Interviewer: The target is a putative lipoprotein from Neisseria, possibly just one domain of it, and the starting design is an 84-residue minibinder.

Target: MNAAAAKDYMKTVELNKSAGNVDTTSRTARRVQAVFRRMLPYADAANNTGHKFDWKMTVFKNDELNAWAMPGGKMAFYTGIVDKLKLTDDEIAAIMGHEMTHALHEHGKNKVGQKILTNMAAQIGTQIILGRVPNLNKPKRALF

Starting design: SELEEIRREGERLESQDDIDEEALERLFQRLYRLAERETSDPRIRRFFDGAYRKGERARKAGDLEAIIALFKILLIAVRFIISQ

Co-folded model of the target and the binder:
């Protein structure tokens, strides 16, 4: 898969962990991880790229209103987007599904996968939203 | 399409040094009305209503970053509805 993206992700996680900014204990982090676990089977079902994705979710203590995914399924949510906007689990799922679709598109341009993720979010009771987000590899103000 | 017009106008407004907040509010309302026309599903309607109310609270608080974020969340929602 994309080994450079995985290395960059591990470095980002390690830097934030050493700074105390990886959130594994808060209710916000638990909510994000619970939504992630529920969405994984649908994301795997949508993966027609021919490559196995090792999906990962890290929650960072960060006030920015942001979430992102790298090629290969390495994902992050910032506590700020959930806490400052008081997101419901449905809203978290919509953003997460958007990022998963984006990661799948960058890997293989797969319209069938996008339709499956769309159906997945509807089936779990979320109001679903898909669109475009800026490139993963830049710190910036842009959302998603 | 009307969604693409709304998206492009949102990008134009966001690119301004001093963002025209009244124009952004009108665009937010336009997006919400488009969402209302495109779906009757009550679960999806509750999501749009919730996001719109959060946007109104952000405007009253003067929180431009939050208004822009919520506008983009709504754009994601409407694109999904239309693509079905």
């Amino acid at each position: 898969m994309n080994a450079a993206a995985a290395k960059d992700y591990m470095k980002t996680v390690e830097l934030n962990k050493s700074a105390g900014n990886v959130d594994t204990t808060s209710r916000t982090a638990r909510r994000v991880q619970a939504v992630f676990r529920r969405m994984l089977p649908y994301a795997d079902a949508a993966n027609n790229t021919g490559h196995k994705f090792d999906w990962k979710m890290t929650v960072f203590k960060n006030d920015e209103l942001n979430a992102w995914a790298m090629p290969g399924g390495k994902m992050a949510f910032y506590t700020g987007i959930v806490d400052k906007l008081k997101l419901t689990d449905d809203e978290i799922a919509a953003i997460m599904g958007h990022e998963m679709t984006h990661a799948l598109h960058e890997h293989g341009k797969n319209k069938v996968g996008q339709k499956i993720l769309t159906n997945m979010a509807a089936q779990i009771g979320t109001q679903i939203i898909l669109g475009r987000v800026p490139n993963l590899n830049k710190p910036k103000r842009a959302l998603f | 399409s009307e969604l693409e017009e709304i998206r492009r106008e949102g990008e134009r407004l966001e690119s301004q040094d001093d963002i025209d907040e009244e124009a952004l509010e009108r665009l937010f309302q336009r997006l919400y009305r488009l969402a209302e026309r495109e779906t009757s599903d009550p679960r999806i309607r509750r999501f749009f209503d919730g996001a719109y109310r959060k946007g109104e609270r952000a405007r009253k608080a003067g929180d431009l970053e939050a208004i822009i974020a919520l506008f983009k969340i709504l754009l994601i929602a409407v694109r999904f509805i239309i693509s079905q």

How does it sit?

Designer: It docks through its third and fourth helices. From the third, Phe47 rests against the target's Glu91 and Ile129, while Lys54 touches Leu85 and forms a salt bridge with Glu91. Along the fourth, Glu65 and Ala69 meet the target's Leu65, Leu70 meets Leu85, Ile73 meets Ile95, Ile76 meets His98, and Phe80 meets Ile129. Every structure and outcome here is computed, with no experimental measurement behind it.

Interviewer: Take Asp41→Arg with Leu70→Tyr. Asp41, in a loop, has no lasting contact, and Leu70 lies against the target's Leu85.

Designer: This variant scores above the start and becomes the working design. Tyr70 still touches Leu85 and now hydrogen-bonds to its backbone. The binder moves, Lys54 gains a hydrogen bond to the target's Lys86 backbone, and Ala69 leaves Leu65. Arg41 finds no partner, so tyrosine's mix of ring and hydroxyl is the likelier explanation, though it isn't isolated.

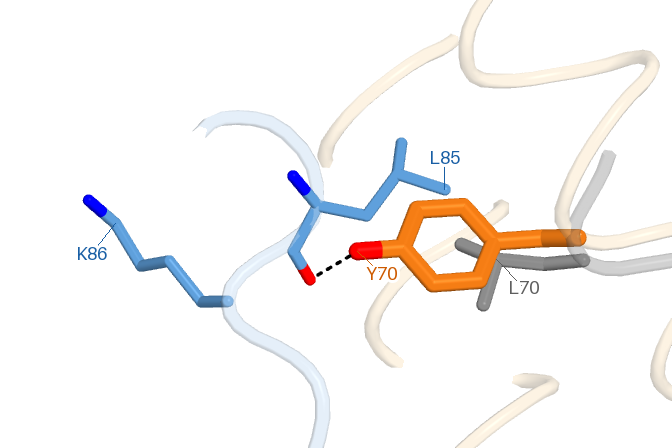
Leu70→Tyr beside the target's Leu85 and Lys86, with the old side chain gray, the new one orange and target residues blue. Each close-up shows one of several predicted models, with close polar atoms joined by dashes; the description keeps to bonds found in a majority of the models.

Interviewer: What about Ile19→Leu and Lys54→Arg? Ile19, in a loop, touches the target's Arg141, and Lys54 holds Glu91 and the Lys86 backbone.

Designer: That is a poorer predicted binder than the working design. In a shifted pose, Arg54 keeps the salt bridge but loses the backbone bond, and Leu19 lets go of Arg141. Either loss could matter.

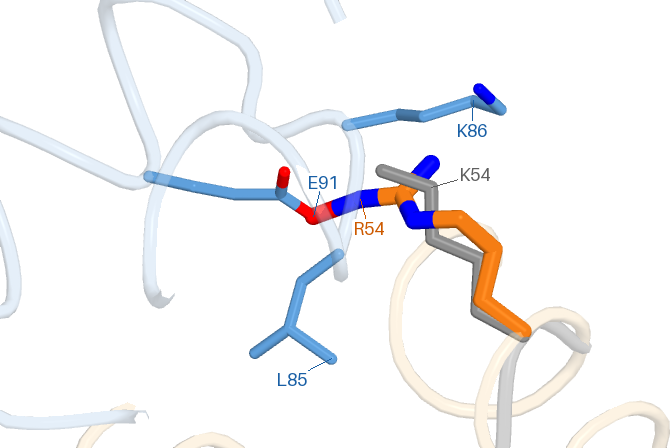
Lys54→Arg near the target's Leu85, Lys86 and Glu91, with the old binder laid onto the new pose.

Interviewer: And Glu14→Trp with Phe80→Ile? Glu14, on the first helix, touches the target's Arg141, while Phe80 covers Ile129, Leu130 and Gly131.

Designer: The pair is predicted to diminish binding. Trp14 makes no stable contact, and as the pose changes Ile80 moves to the target's Ala122, Gly125 and Thr126. Giving up an acid near an arginine may hurt, as may losing the broad ring.

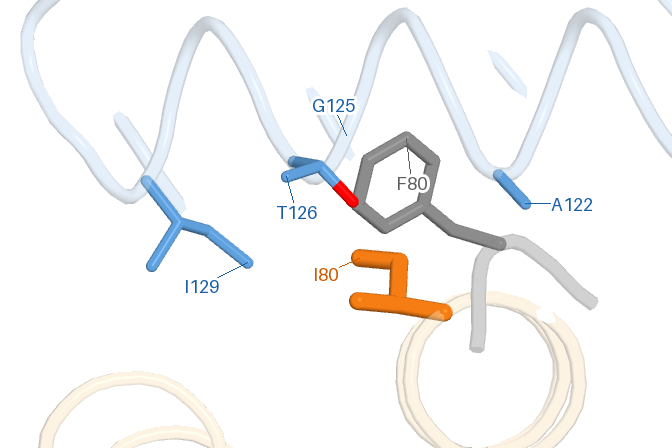
Phe80→Ile with the target's Ala122, Gly125, Thr126 and Ile129, the old binder overlaid on the new pose.

Interviewer: Suppose Ile44→Phe, Lys54→Arg and Ser83→Ala come together. Only Lys54 has regular partners beforehand, the target's Lys86 and Glu91.

Designer: It scores below the working design. The binder repositions: Phe44 reaches the target's Ile129, Ala83 grazes Ala122, and Phe80 meets Ala94, while Arg43 hydrogen-bonds to the Leu130 backbone and Gln84 to Thr126. Arg54 keeps Glu91 but again drops the Lys86 bond, which may outweigh those gains.

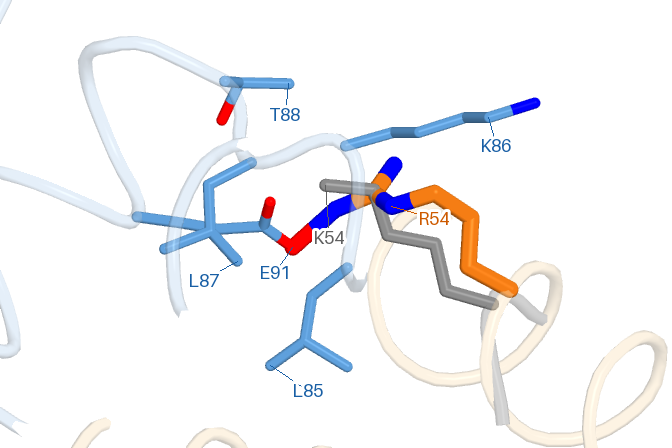
Lys54→Arg beside the target's Leu85 through Thr88 and Glu91.

Interviewer: What does Lys54→Arg do alone, in place of the lysine holding those two partners?

Designer: It is a far poorer predicted binder, with no reliable pose from which to read contacts. The charge is unchanged, so I infer that arginine's larger, flat tip fits badly in this version of the interface.

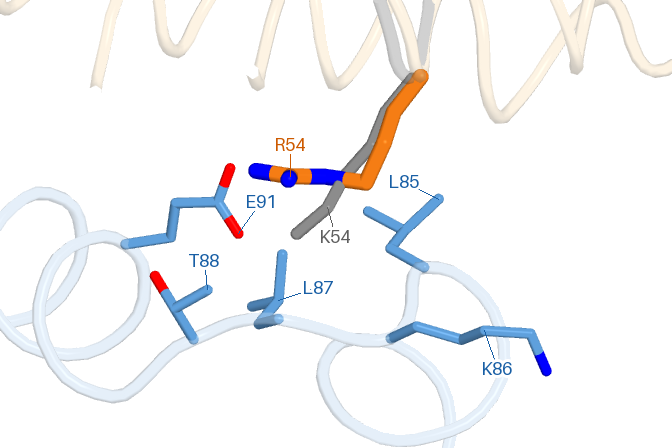
Lys54→Arg laid onto the earlier pose, near the target's Leu85 through Thr88 and Glu91.

Interviewer: Consider Arg7→Leu, Ile44→Phe and Phe80→Ile. The first two have no lasting contact, and Phe80 lies on the target's Ile129 through Gly131.

Designer: The variant scores below the working design. Leu7 stays free, and Phe44 reaches the target's Ile129, but Phe47 loses it as the pose shifts. Ile80 moves to Ala122 and Gly125. One ring seems merely to displace another, while position 80 leaves its hydrophobic patch.

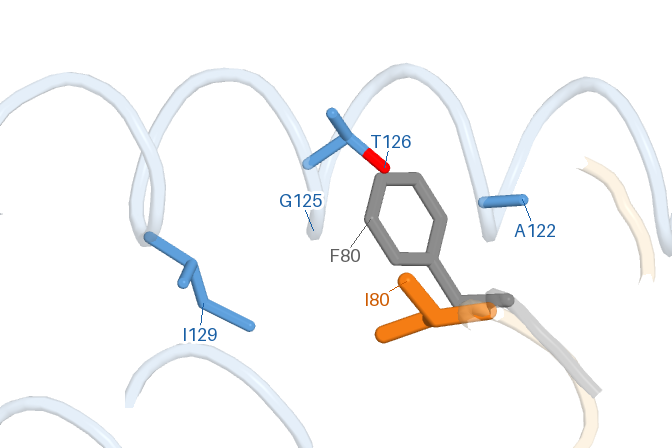
Phe80→Ile by the target's Ala122, Gly125, Thr126 and Ile129, with the old binder superposed on the new pose.

Interviewer: How about Ser15→Asn with Lys54→His? Ser15 has no partner, and Lys54 still links the target's Lys86 and Glu91.

Designer: They are predicted to diminish binding sharply, and no dependable pose emerges. Histidine is shorter and mostly uncharged, so it probably cannot maintain both links, although Asn15 may contribute.

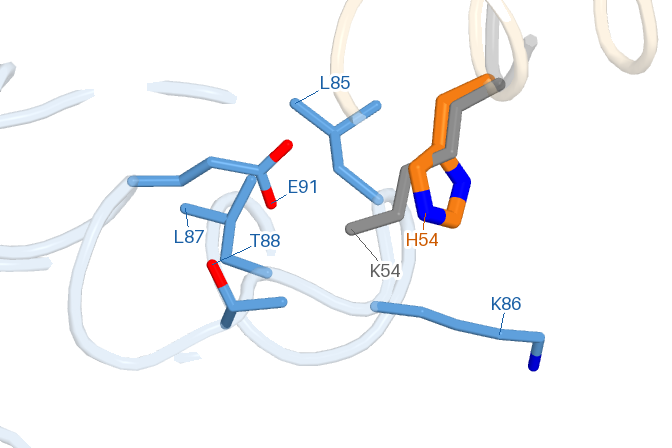
Lys54→His placed on the earlier pose, by the target's Leu85 through Thr88 and Glu91.

Interviewer: Then Gln29→Glu, Lys54→Arg and Ala66→Thr? Gln29, on the second helix, is free, Lys54 has its usual partners, and Ala66 brushes the target's Leu65 and Leu85.

Designer: This scores far below the working design, and its placement is uncertain. Arg54 alone does likewise, so it says little about the other mutations.

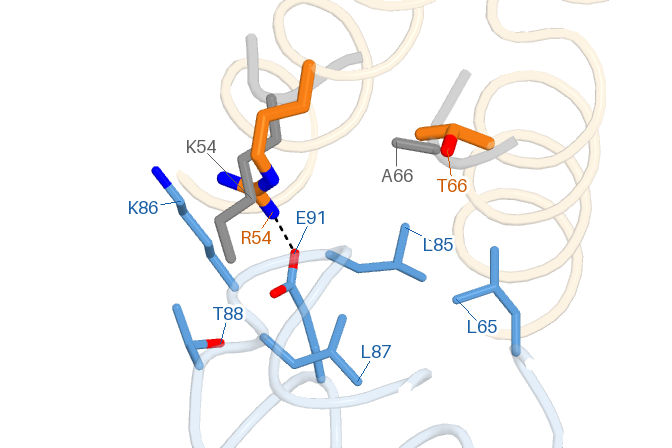
Lys54→Arg and Ala66→Thr with the target's Leu65, Leu85 through Thr88, and Glu91.

Interviewer: What of Phe47→Met, Phe48→Leu and Ser83→Ala? Phe47 touches the target's Asp90, Glu91 and Ile129, and the others have no regular contact.

Designer: That is a better predicted binder, and it becomes the working design. Met47 keeps Asp90 and Glu91 but releases Ile129, while Leu48 and Ala83 stay unengaged. Flexible methionine may fit better, or alanine may stabilize the helix, but the contacts don't settle it.

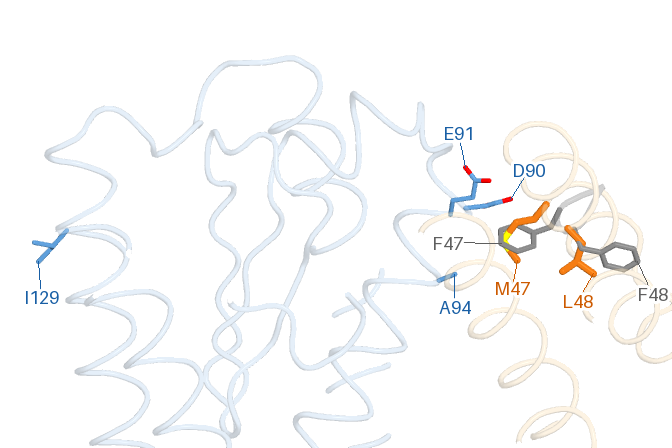
Phe47→Met and Phe48→Leu near the target's Asp90, Glu91, Ala94 and Ile129.

Interviewer: Take Gly50→Asp, Ala69→Ser and Lys72→Tyr. Gly50 just reaches the target's Glu91, Ala69 touches Leu85, and Lys72 lies against Phe144.

Designer: The result is a much poorer predicted binder, without a trustworthy pose. Aspartate might repel Glu91, serine puts a polar group against leucine, and tyrosine might crowd Phe144. None can be singled out.

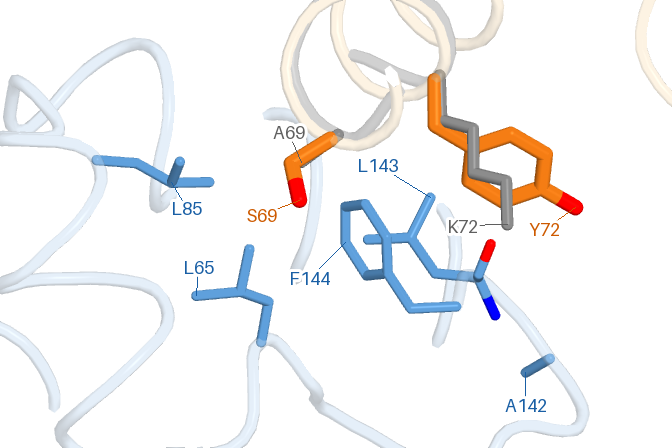
Ala69→Ser and Lys72→Tyr laid onto the earlier pose, with the target's Leu65, Leu85, Ala142, Leu143 and Phe144.

Interviewer: And Phe80→Ile by itself? The ring now sits against the target's Ala94 and His98.

Designer: It scores below the working design. Ile80 retains Ala94 but loses His98, and the shifted binder brings Arg43 against the target's Asp90. A shorter, branched side chain apparently cannot cover the surface that the ring does.

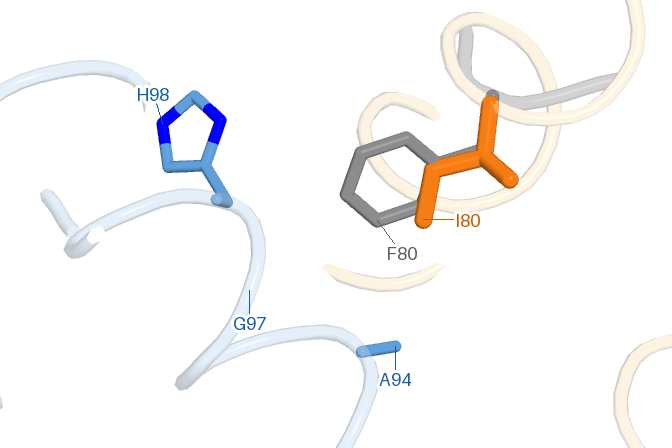
Phe80→Ile beside the target's Ala94, Gly97 and His98.

Interviewer: What happens with Lys54→Tyr, Ala66→Ser and Tyr70→Phe? Lys54 holds the target's Lys86 and Glu91, Ala66 skims Leu65 and Leu85, and Tyr70 touches and hydrogen-bonds to Leu85.

Designer: They are predicted to diminish binding greatly, leaving no credible pose. Removing both the charge at 54 and the hydroxyl at 70 plausibly undoes the polar anchoring here, though their shares are unknown.

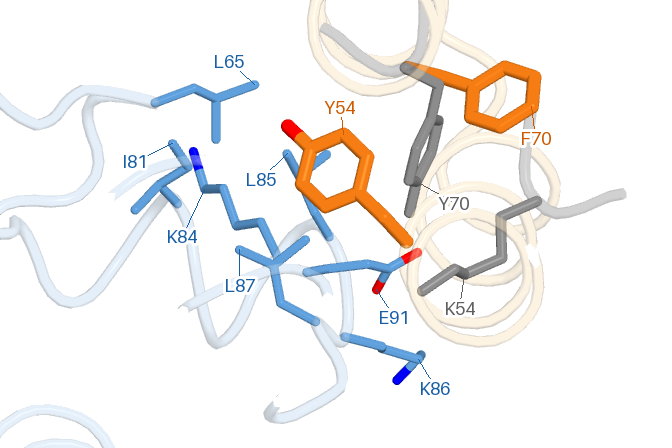
Lys54→Tyr and Tyr70→Phe set on the earlier pose, with the target's Leu65, Ile81, Lys84 through Leu87, and Glu91.

Interviewer: How does Ala51→Ile fare? Ala51, on the third helix, only grazes the target's Glu91.

Designer: It is predicted to boost binding and is carried into the working design. The pose adjusts, and Ile51 makes fuller contact with Glu91. The larger side chain probably fills spare room along the glutamate's nonpolar stem.

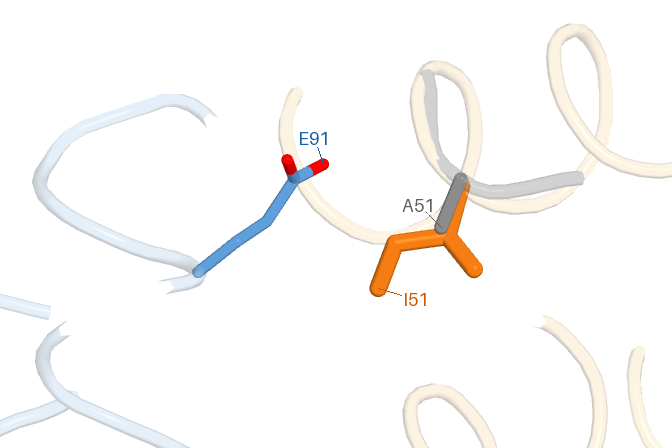
Ala51→Ile against the target's Glu91, with the old binder laid onto the new pose.

Interviewer: And Glu56→Gln, on the same helix, where the glutamate has no target partner?

Designer: It scores about level, so the working design keeps Glu56. The pose shifts, but Gln56 is also unengaged, suggesting this charge matters little.

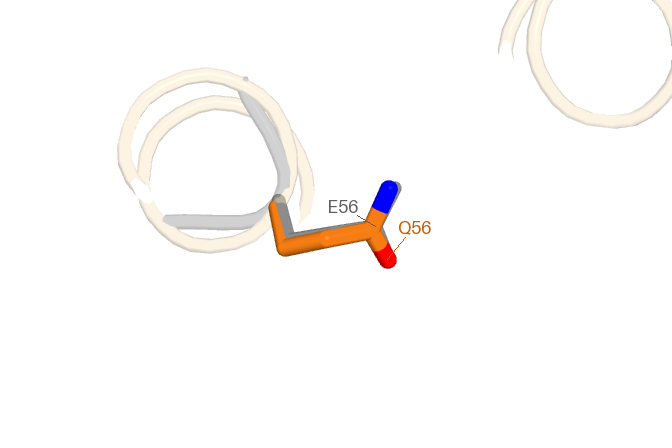
Glu56→Gln, with the old binder overlaid on the new pose and no target residue close enough to draw.

Interviewer: Consider Met47→Ile, Lys54→Arg and Phe80→Ile. Met47 touches the target's Asp90, Lys54 holds Lys86 and Glu91, and Phe80 spans Ala94, Gly97 and His98.

Designer: This is a poorer predicted binder. In the altered pose, Ile47 keeps Asp90 and Ile76 gains the target's Ile95. Arg54 now bonds to the backbones of both Leu85 and Lys86 while retaining Glu91. Ile80 keeps only Ala94, making it the likeliest cause, given its showing alone.

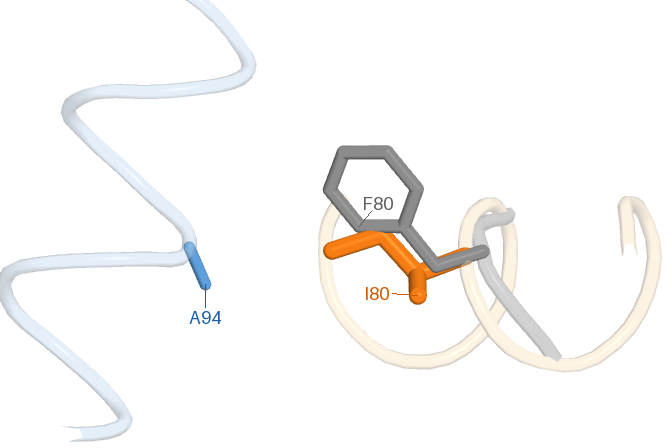
Phe80→Ile near the target's Ala94, with the old binder superposed on the new pose.

Interviewer: What about Arg8→Ala, Lys54→Arg and Ile82→Leu? Arg8 and Ile82 have no lasting contacts, and Lys54 has the same two partners.

Designer: This variant scores above the working design and replaces it. Ala8 and Leu82 stay unengaged. With the pose shifted, Arg54 bridges to the target's Glu91 and bonds to the Leu85 and Lys86 backbones. Arginine's extra hydrogen-bond donors seem usable in this setting, perhaps thanks to the intervening changes such as Ile51, but the other two mutations may share the credit.

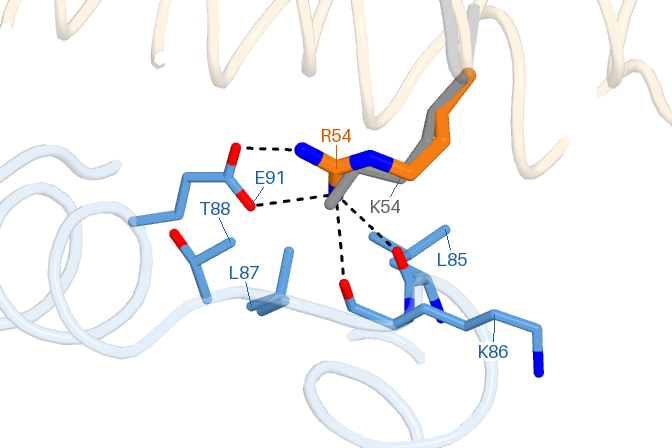
Lys54→Arg alongside the target's Leu85 through Thr88 and Glu91.

Interviewer: And Lys72→Leu, where the lysine rests against the target's Phe144?

Designer: It scores far below the working design. The binder shifts, and Leu72 meets the target's Leu143 instead. Lysine's long chain, and possibly its charge, may suit that aromatic ring in a way leucine cannot.

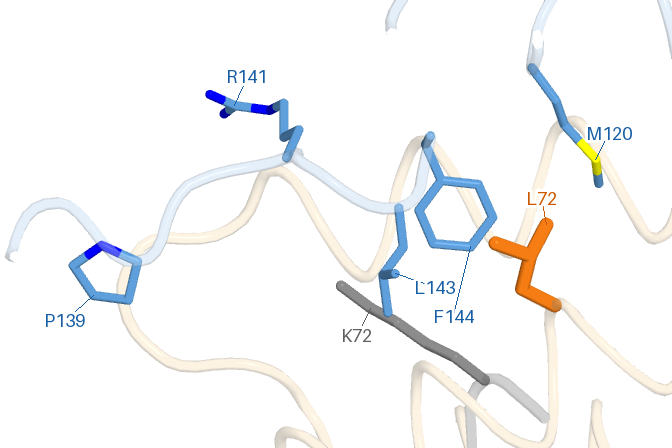
Lys72→Leu with the target's Met120, Pro139, Arg141, Leu143 and Phe144.

Interviewer: Which design comes out best overall?

Designer: The one carrying Arg8→Ala, Asp41→Arg, Phe47→Met, Phe48→Leu, Ala51→Ile, Lys54→Arg, Leu70→Tyr, Ile82→Leu and Ser83→Ala. It is a far better predicted binder than the start, with a confidently modelled interface.

Final design: SELEEIRAEGERLESQDDIDEEALERLFQRLYRLAERETSRPRIRRMLDGIYRRGERARKAGDLEAIIAYFKILLIAVRFILAQ

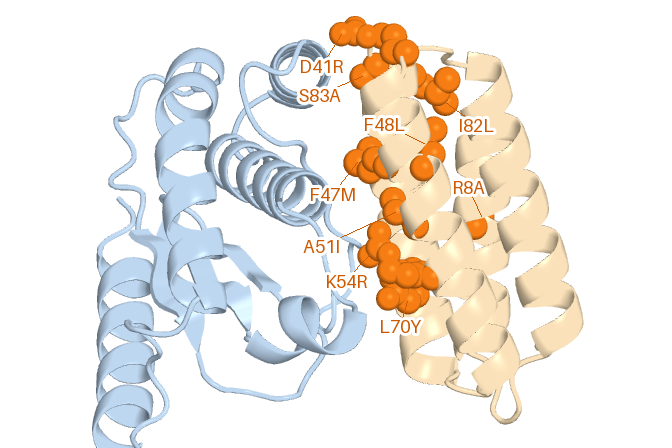
The whole final complex, with the target pale blue, the binder pale orange and side chains that differ from the start as orange spheres.

Interviewer: So what does this target want from a binder?

Designer: The predictions favor an anchor around the target's Leu85, Lys86 and Glu91. That means a long, positive side chain at binder position 54, tyrosine at 70 to combine packing with a backbone hydrogen bond, and isoleucine at 51 against Glu91, with Met47 alongside. Arginine at 54 is conditional, appearing in an improvement only where it reaches both backbone sites and the salt bridge.

They also favor Phe80 by the target's His98 and Lys72 against Phe144. In the final model, binder residues Ala69, Ile73 and Ile76 supply nonpolar packing in between, while Glu14 pairs with the target's Arg141 and Arg43 with Asp90, though these roles aren't isolated.

Avoid isoleucine at 80 and leucine at 72, and be wary of uncharged residues at 54 or an acid facing Glu91, although those appear only in combinations. Added contacts are no guarantee of better predicted binding when an existing one is given up for them.